Fitting a minibinder to an endonuclease domain-containing protein

How can two helices grip a surface where aromatic rings and aliphatic side chains lie beside charged, polar loops? Greasy groups favor burial, while polar ones need water or a partner. That is the problem this site on a Streptomyces endonuclease domain-containing protein poses for a 67-residue minibinder. All structures and outcomes here come from computation, not from experiment.

Target: MYWCTCCQQELPLSDFRVDGQRGLPRSQCRLCAGIDLRAAKHQRSFIEILRLFKHQGFKCALCPVVHEHENGLHLDHDHKCCPNKGESCGKCIRGLLCWGCNAGAIPWYERIRGVHLPYEPLESYLDRPPALVIGLITRDA

Starting binder: NRRREARRRIVREAIRRLRRFIRLLRRLLRRLLRSPAGAGTARYRSRIQEYRYSIEFAEGFIAALEQ

Predicted structure:
């Protein structure tokens, strides 16, 4: 068992990246390191991204599947604002989604939005995404 | 008219791409189920559930679009 200095828990070695061959584990677990990476990629702080995770209960915003680790959740953003995958200005982030919703459901719904009848829960998510609900982004500016 | 035809074209393309996505998910799921290396772990179970749910969701979405 090894200590994560960020989340302050004793975790198995498998929850840590290990530097080099037979090196010691890093000080942060994979979950905390993943939050830092998302924060850096999206011009946000660790605490802001952690708030989003906590708000969503560490689950995809669209599906009932329980994700016991952060590697299963991707930070969605409006690609019309920031076209690059996996990074953004931080003002167009929406929520945390599993790979299937992030790569499939949301992109394809956006292509037909306004052309076809609204399809729940996708319409509600795009109308009021988690990042908007908790005040990380605004629509007025 | 041209607007209805354009709308139908967009919907048909969405259906085609959703079907390709389902085929990808089924391939990934088969590969994961054949691999003994993660069997019984929480990550393995979550990934299986994610692929299965995504397939079911995409199938339901296609059915709605075909109405």
């Amino acid at each position: 068992m090894y200590w994560c200095t960020c989340c302050q828990q004793e975790l198995p070695l498998s929850d840590f990246r290990v530097d080099g061959q037979r090196g010691l584990p890093r000080s942060q677990c994979r979950l905390c390191a993943g939050i830092d990476l998302r924060a850096a990629k999206h011009q946000r702080s660790f605490i802001e991204i952690l708030r989003l995770f906590k708000h969503q209960g560490f689950k995809c915003a669209l599906c009932p599947v329980v994700h016991e680790h952060e590697n299963g959740l991707h930070l969605d953003h409006d690609h019309k604002c920031c076209p690059n995958k996996g990074e953004s200005c931080g003002k167009c982030i929406r929520g945390l989604l599993c790979w299937g919703c992030n790569a499939g459901a949301i992109p394809w719904y956006e292509r037909i939005r306004g052309v076809h009848l609204p399809y729940e829960p996708l319409e509600s998510y795009l109308d009021r995404p988690p990042a908007l609900v908790i005040g990380l982004i605004t629509r007025d500016a | 008219n041209r607007r209805r035809e354009a709308r139908r074209r967009i919907v048909r393309e969405a259906i085609r791409r959703l079907r390709r996505f389902i085929r990808l998910l089924r391939r990934l799921l088969r590969r994961l189920l054949r691999s003994p290396a993660g069997a019984g772990t929480a990550r393995y179970r979550s990934r299986i559930q994610e692929y299965r749910y995504s397939i079911e969701f995409a199938e339901g979405f296609i059915a709605a679009l075909e109405q």

Problem. Y53N replaces a ring on binder helix 2 with a small amide. The starting design has no reliable pose, so the contacts of Tyr53 are unknown. Any binding benefit?

Solution. None; it is a predicted liability. The variant cannot be placed reliably either, so contacts offer no explanation.

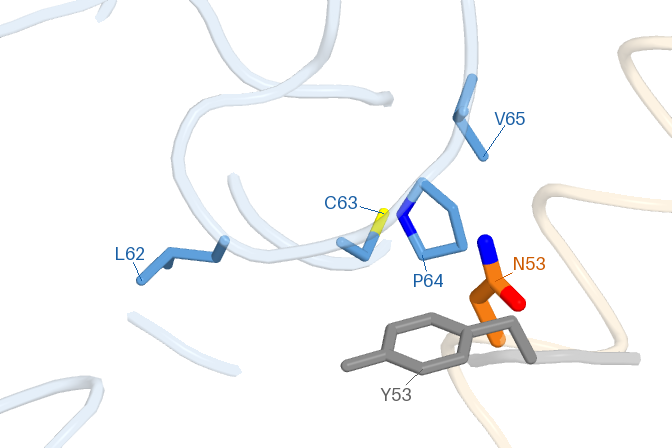
Y53N, with the old side chain gray, the new one orange, and target Leu62, Pro64 and Val65 blue. Each close-up shows one of several predicted models, with close polar atoms joined by dashes; only those that persist from model to model count as bonds in the text.

Problem. E50K/Y53W/G60A reverses a charge, enlarges a ring and adds a methyl group on helix 2, again with no known contacts. Does the binder bind more or less avidly?

Solution. Less avidly, the prediction suggests. No clear pose emerges to show why, and the starting design stays.

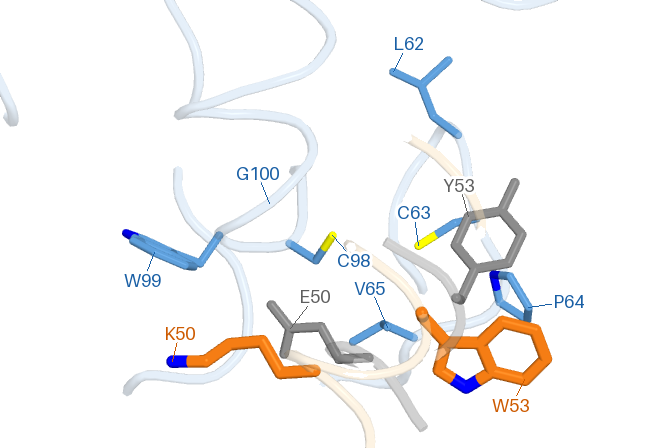
Y53W and E50K near target Pro64, Val65 and Trp99.

Problem. R17N/E50M/Y53N removes a charge from each helix and shrinks Tyr53, all still without known partners. True or false: this variant binds less tightly than the starting design.

Solution. False; it is predicted to bind more tightly and becomes the best design so far. A pose now appears, with Asn17 against target Trp108, Met50 against target Val65, Cys98 and Trp99, and Asn53 against target Pro64 and Val65. Methionine plausibly suits that nonpolar patch better than glutamate. Since Y53N alone is unfavorable, the gain probably needs one or both of its companions.

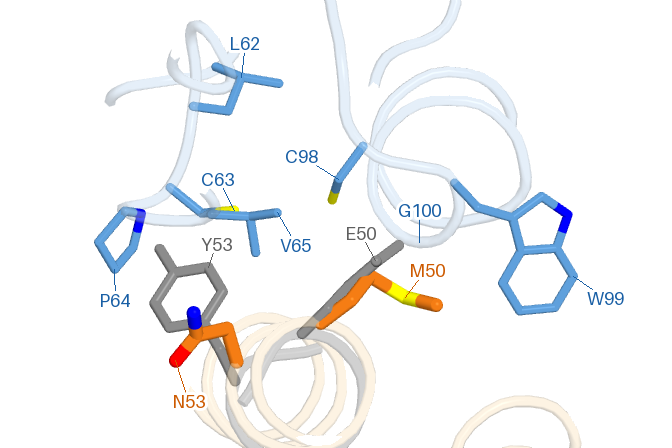
E50M and Y53N beside target Pro64, Val65, Cys98 and Trp99.

Problem. Binder Val11 touches target His116, Asn17 meets target Trp108, and Phe57 sits among target Ala105, Tyr119, Pro121 and Leu122. If we make V11S/N17H/F57W, do we lose affinity?

Solution. Yes, predicted affinity falls sharply, and the pose becomes uncertain. Tryptophan may overfill the space around position 57, though the other mutations could also contribute.

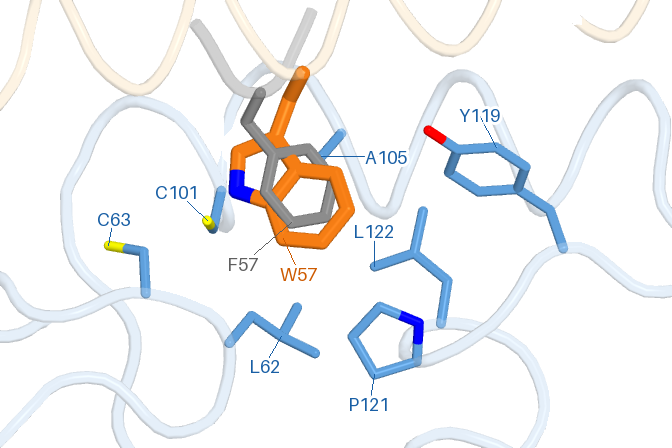
F57W among target Ala105, Tyr119, Pro121 and Leu122.

Problem. Arg31, on binder helix 1, makes no lasting contact with the target. Is binding worse or better with R31E?

Solution. Worse, as modelled, with no dependable placement. Direct contacts do not explain the cost of this charge reversal.

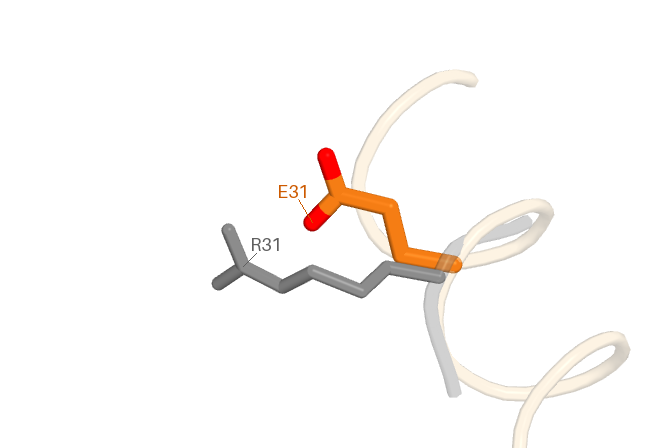
R31E, with no target residue near enough to draw.

Problem. Leu25 and Leu28, on binder helix 1, both rest against target Trp99. What is the effect of L25K/L28V on binding?

Solution. Negative, and strongly so in the prediction, which no longer settles on a pose. A charged lysine and a shorter valine probably cover the indole ring poorly.

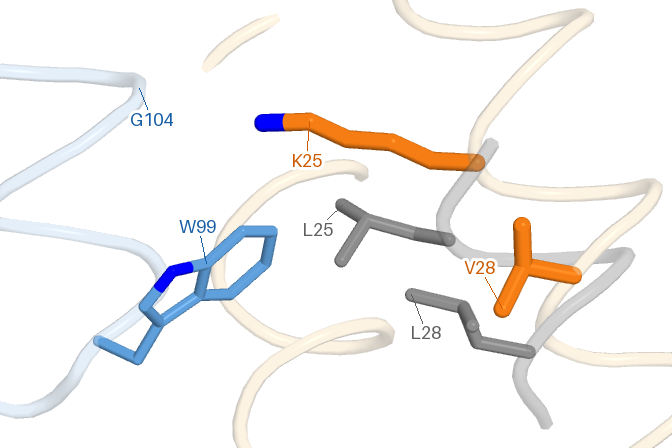
L25K and L28V beside target Trp99 and Gly104.

Problem. Binder Met50 lies against target Val65, Cys98 and Trp99, Tyr51 grazes that tryptophan, and Phe57 contacts the patch around target Pro121. Any binding benefit from M50F/Y51F/F57L?

Solution. None; it is a large predicted liability, leaving the complex ill defined. A rigid ring may fit badly where methionine can bend, or leucine may underfill position 57, but these effects cannot be separated.

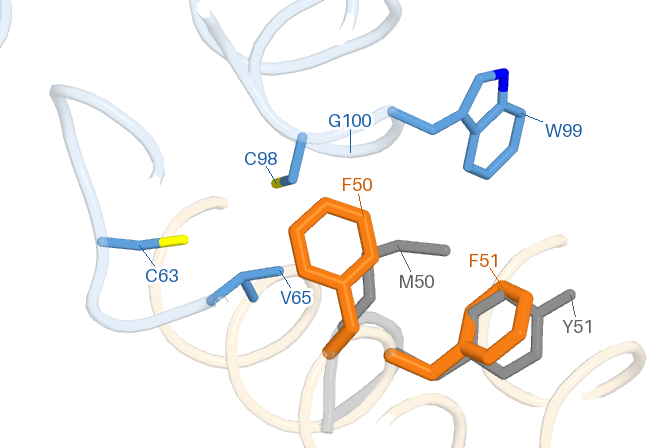
M50F and Y51F, laid onto the earlier design's pose, near target Val65, Cys98 and Trp99.

Problem. Binder Leu25 leans on target Trp99. After L25M, which keeps the side chain nonpolar, is binding more or less avid?

Solution. Less avid, by computation, and without a trustworthy pose. Leucine's branched shape seems to matter as well as its greasiness.

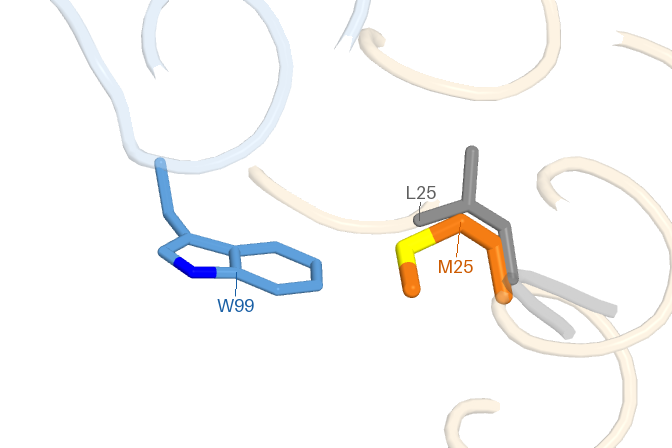
L25M next to target Trp99.

Problem. Phe61, on binder helix 2, contacts target Tyr109, Ile112, Tyr119 and Leu122, with a backbone hydrogen bond to that Tyr119. True or false: the F61L variant binds less tightly than the best design so far.

Solution. True, it is expected to bind less tightly, and its placement is unresolved. Leucine probably cannot span this aromatic and aliphatic cluster as the ring does.

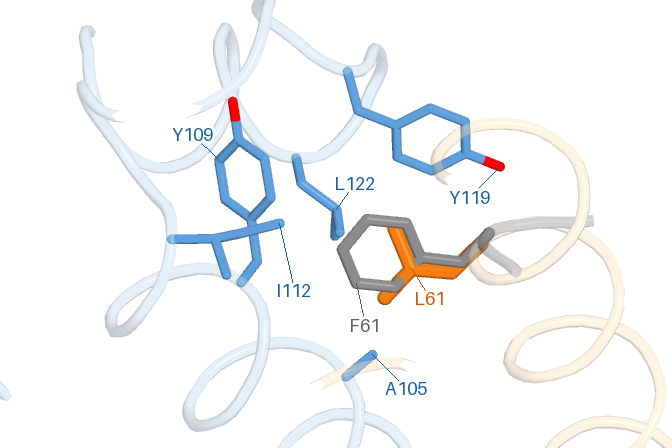
F61L among target Tyr109, Ile112, Tyr119 and Leu122.

Problem. Binder Leu18 presses on target Trp108, while Leu24 and Ala42 skim target Trp99 and Glu68, respectively. If we make L18R/L24R/A42T, do we lose affinity?

Solution. Yes, computed affinity drops steeply, and no convincing pose remains. Burying charged arginines in place of leucines is a likely cost, though no mutation is tested alone.

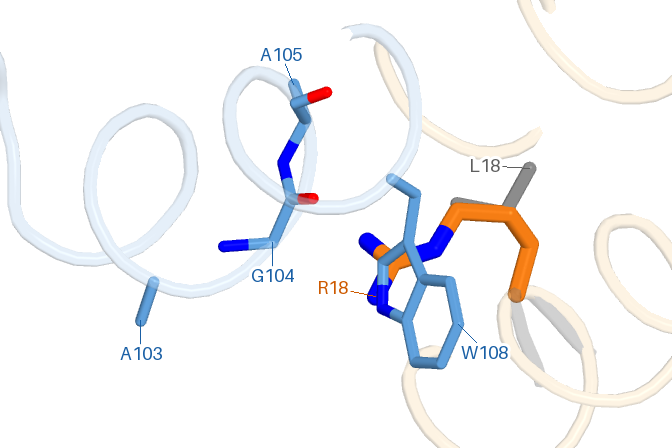
L18R, laid onto the earlier design's pose, near target Gly104 and Trp108.

Problem. Ser46, on binder helix 2, brushes target loop residues Val66, Glu68 and His69. Is binding worse or better with S46G?

Solution. Better, as predicted, and S46G is carried forward. Gly46 makes a backbone hydrogen bond to target Asn71. Binder Phe21 gains contact with target Ala103, while binder Arg43 meets target Glu70 and binder Arg47 hydrogen-bonds to that glutamate's backbone. Glycine usually destabilizes helices, but removing the side chain may let this loop come closer.

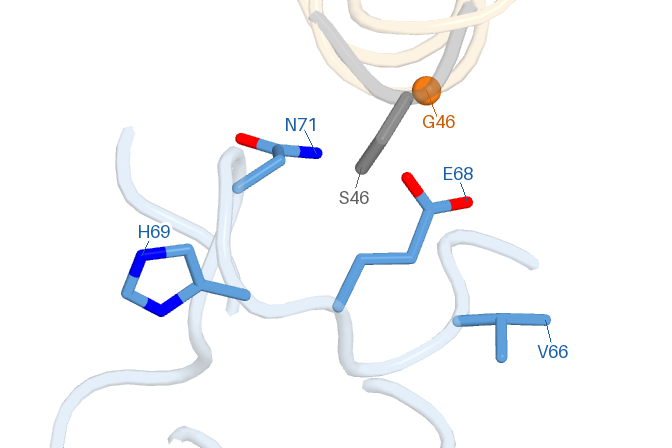
S46G facing target Val66, Glu68, His69 and Asn71.

Problem. Binder Tyr51 now lies against target Trp99, and Phe57 still meets target Ala105, Tyr119, Pro121 and Leu122. How does Y51L/F57Q affect binding?

Solution. Negatively, by a wide predicted margin, with the pose in doubt. Two rings disappear together, and polar glutamine probably suits the largely nonpolar patch poorly.

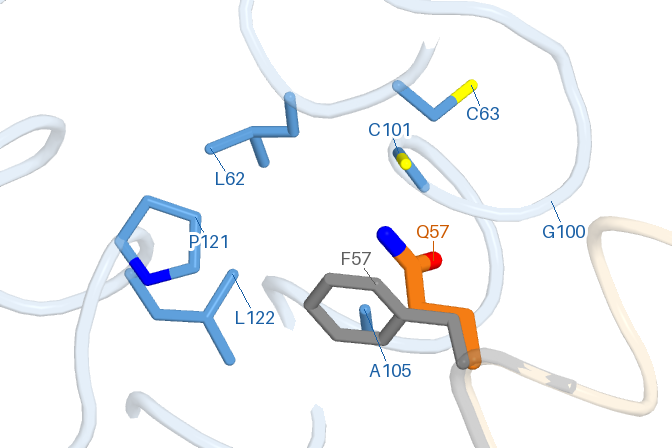
F57Q near target Leu62, Ala105, Pro121 and Leu122.

Problem. Arg12, on binder helix 1, has no consistent target partner, and Gly60, on helix 2, just reaches target Tyr119. Any binding benefit from R12D/G60N?

Solution. Yes, a predicted benefit, and both mutations are kept. Asp12 still lacks a partner and Asn60 only grazes target Tyr119, so their own contacts do not explain it. Elsewhere, target Glu70 gains contact with binder Tyr44 and a salt bridge with binder Arg47, suggesting an indirect effect.

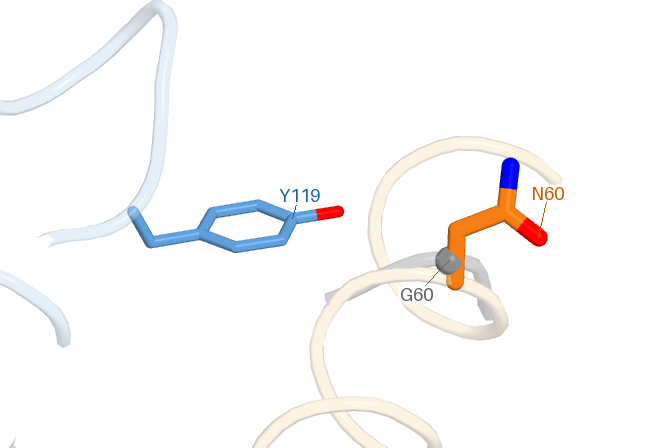
G60N beside target Tyr119.

Problem. Glu13, on binder helix 1, forms a salt bridge with target Arg111, and binder Phe57 occupies the patch around target Pro121. After E13L/F57L, is binding more or less avid?

Solution. Far less avid in the prediction, with no secure pose. Losing the charge pair, the ring's packing or both could be responsible.

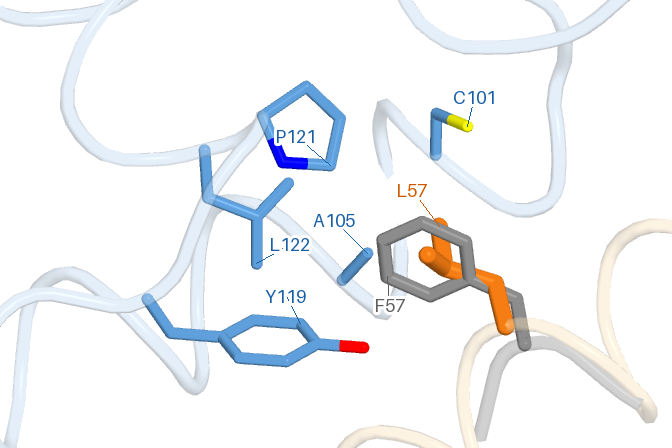
F57L among target Ala105, Tyr119, Pro121 and Leu122.

Problem. Ala58, on binder helix 2, makes no persistent target contact. True or false: the A58I variant binds less tightly than the best design so far.

Solution. False; modelled binding tightens, and A58I is retained. Ile58 lightly touches target Gly100 and Ala105. Binder Asn53 picks up contact with target Val65, and binder Phe57 trades target Tyr119 for Leu62. Binder Tyr44 leaves target Glu70, and binder Phe61 loses its backbone hydrogen bond. The larger side chain may fill a small gap and reseat the helix.

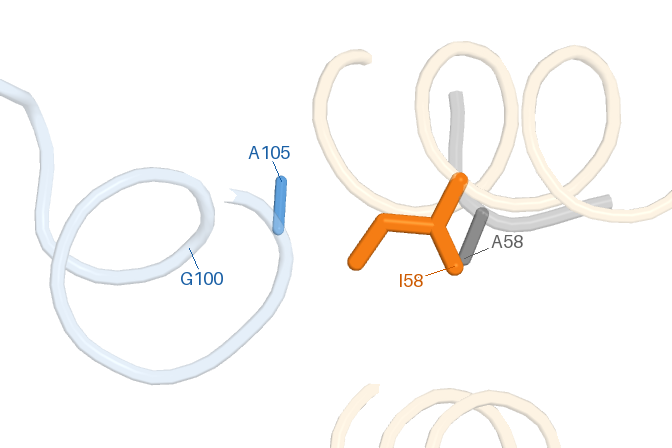
A58I opposite target Gly100 and Ala105.

Problem. Binder Arg43 forms a salt bridge with target Glu70, Ser54 skims target Cys98, Gly100 and Cys101, and Ile58 brushes target Gly100 and Ala105. If we make R43W/S54L/I58Y, do we lose affinity?

Solution. Yes, predicted affinity falls a long way, and the binder cannot be placed with confidence. Tryptophan cannot keep the salt bridge, and leucine and tyrosine may crowd the target helix, though the blame cannot be apportioned.

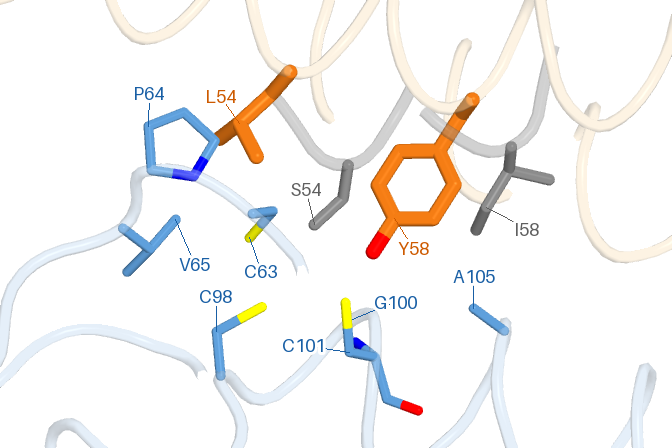
I58Y and S54L near target Cys98, Gly100, Cys101 and Ala105.

The best design overall carries R12D/R17N/S46G/E50M/Y53N/A58I/G60N. It is predicted to bind far better than the start, with a confidently modelled interface.

Final binder: NRRREARRRIVDEAIRNLRRFIRLLRRLLRRLLRSPAGAGTARYRGRIQMYRNSIEFIENFIAALEQ

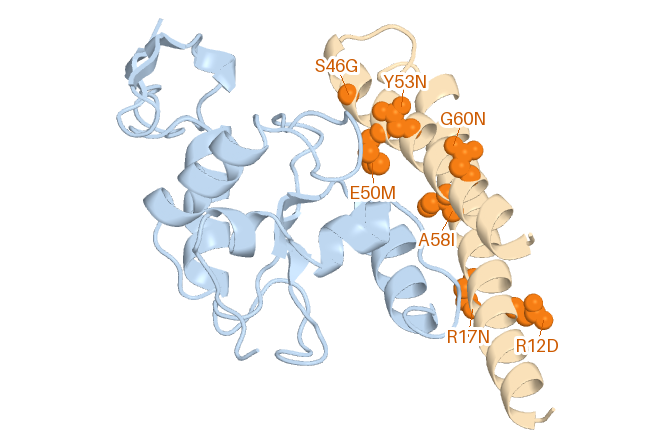
The final complex, with the target pale blue, the binder pale orange and side chains that differ from the start as orange spheres.

What does this target want? The predictions favor well-fitted nonpolar side chains flanked by charge pairs. On binder helix 1, Phe21 and leucines 24, 25 and 28 cover target Trp99, Asn17 and Leu18 meet target Trp108, and Glu13 pairs with target Arg111. On helix 2, flexible Met50 lies between target Val65 and Trp99, phenylalanines 57 and 61 cover the surface around target Leu122, and isoleucine outperforms alanine at 58. At the polar loop, binder Gly46 hydrogen-bonds to target Asn71, while binder arginines 43 and 47 pair with target Glu70.

The predictions disfavor methionine at binder position 25, glutamate at 31 and leucine at 61. With less certainty, because the mutations come in groups, they also argue against replacing Phe57, putting charges in place of the interface leucines, breaking the salt bridges, or adding further bulk at 54 and 58.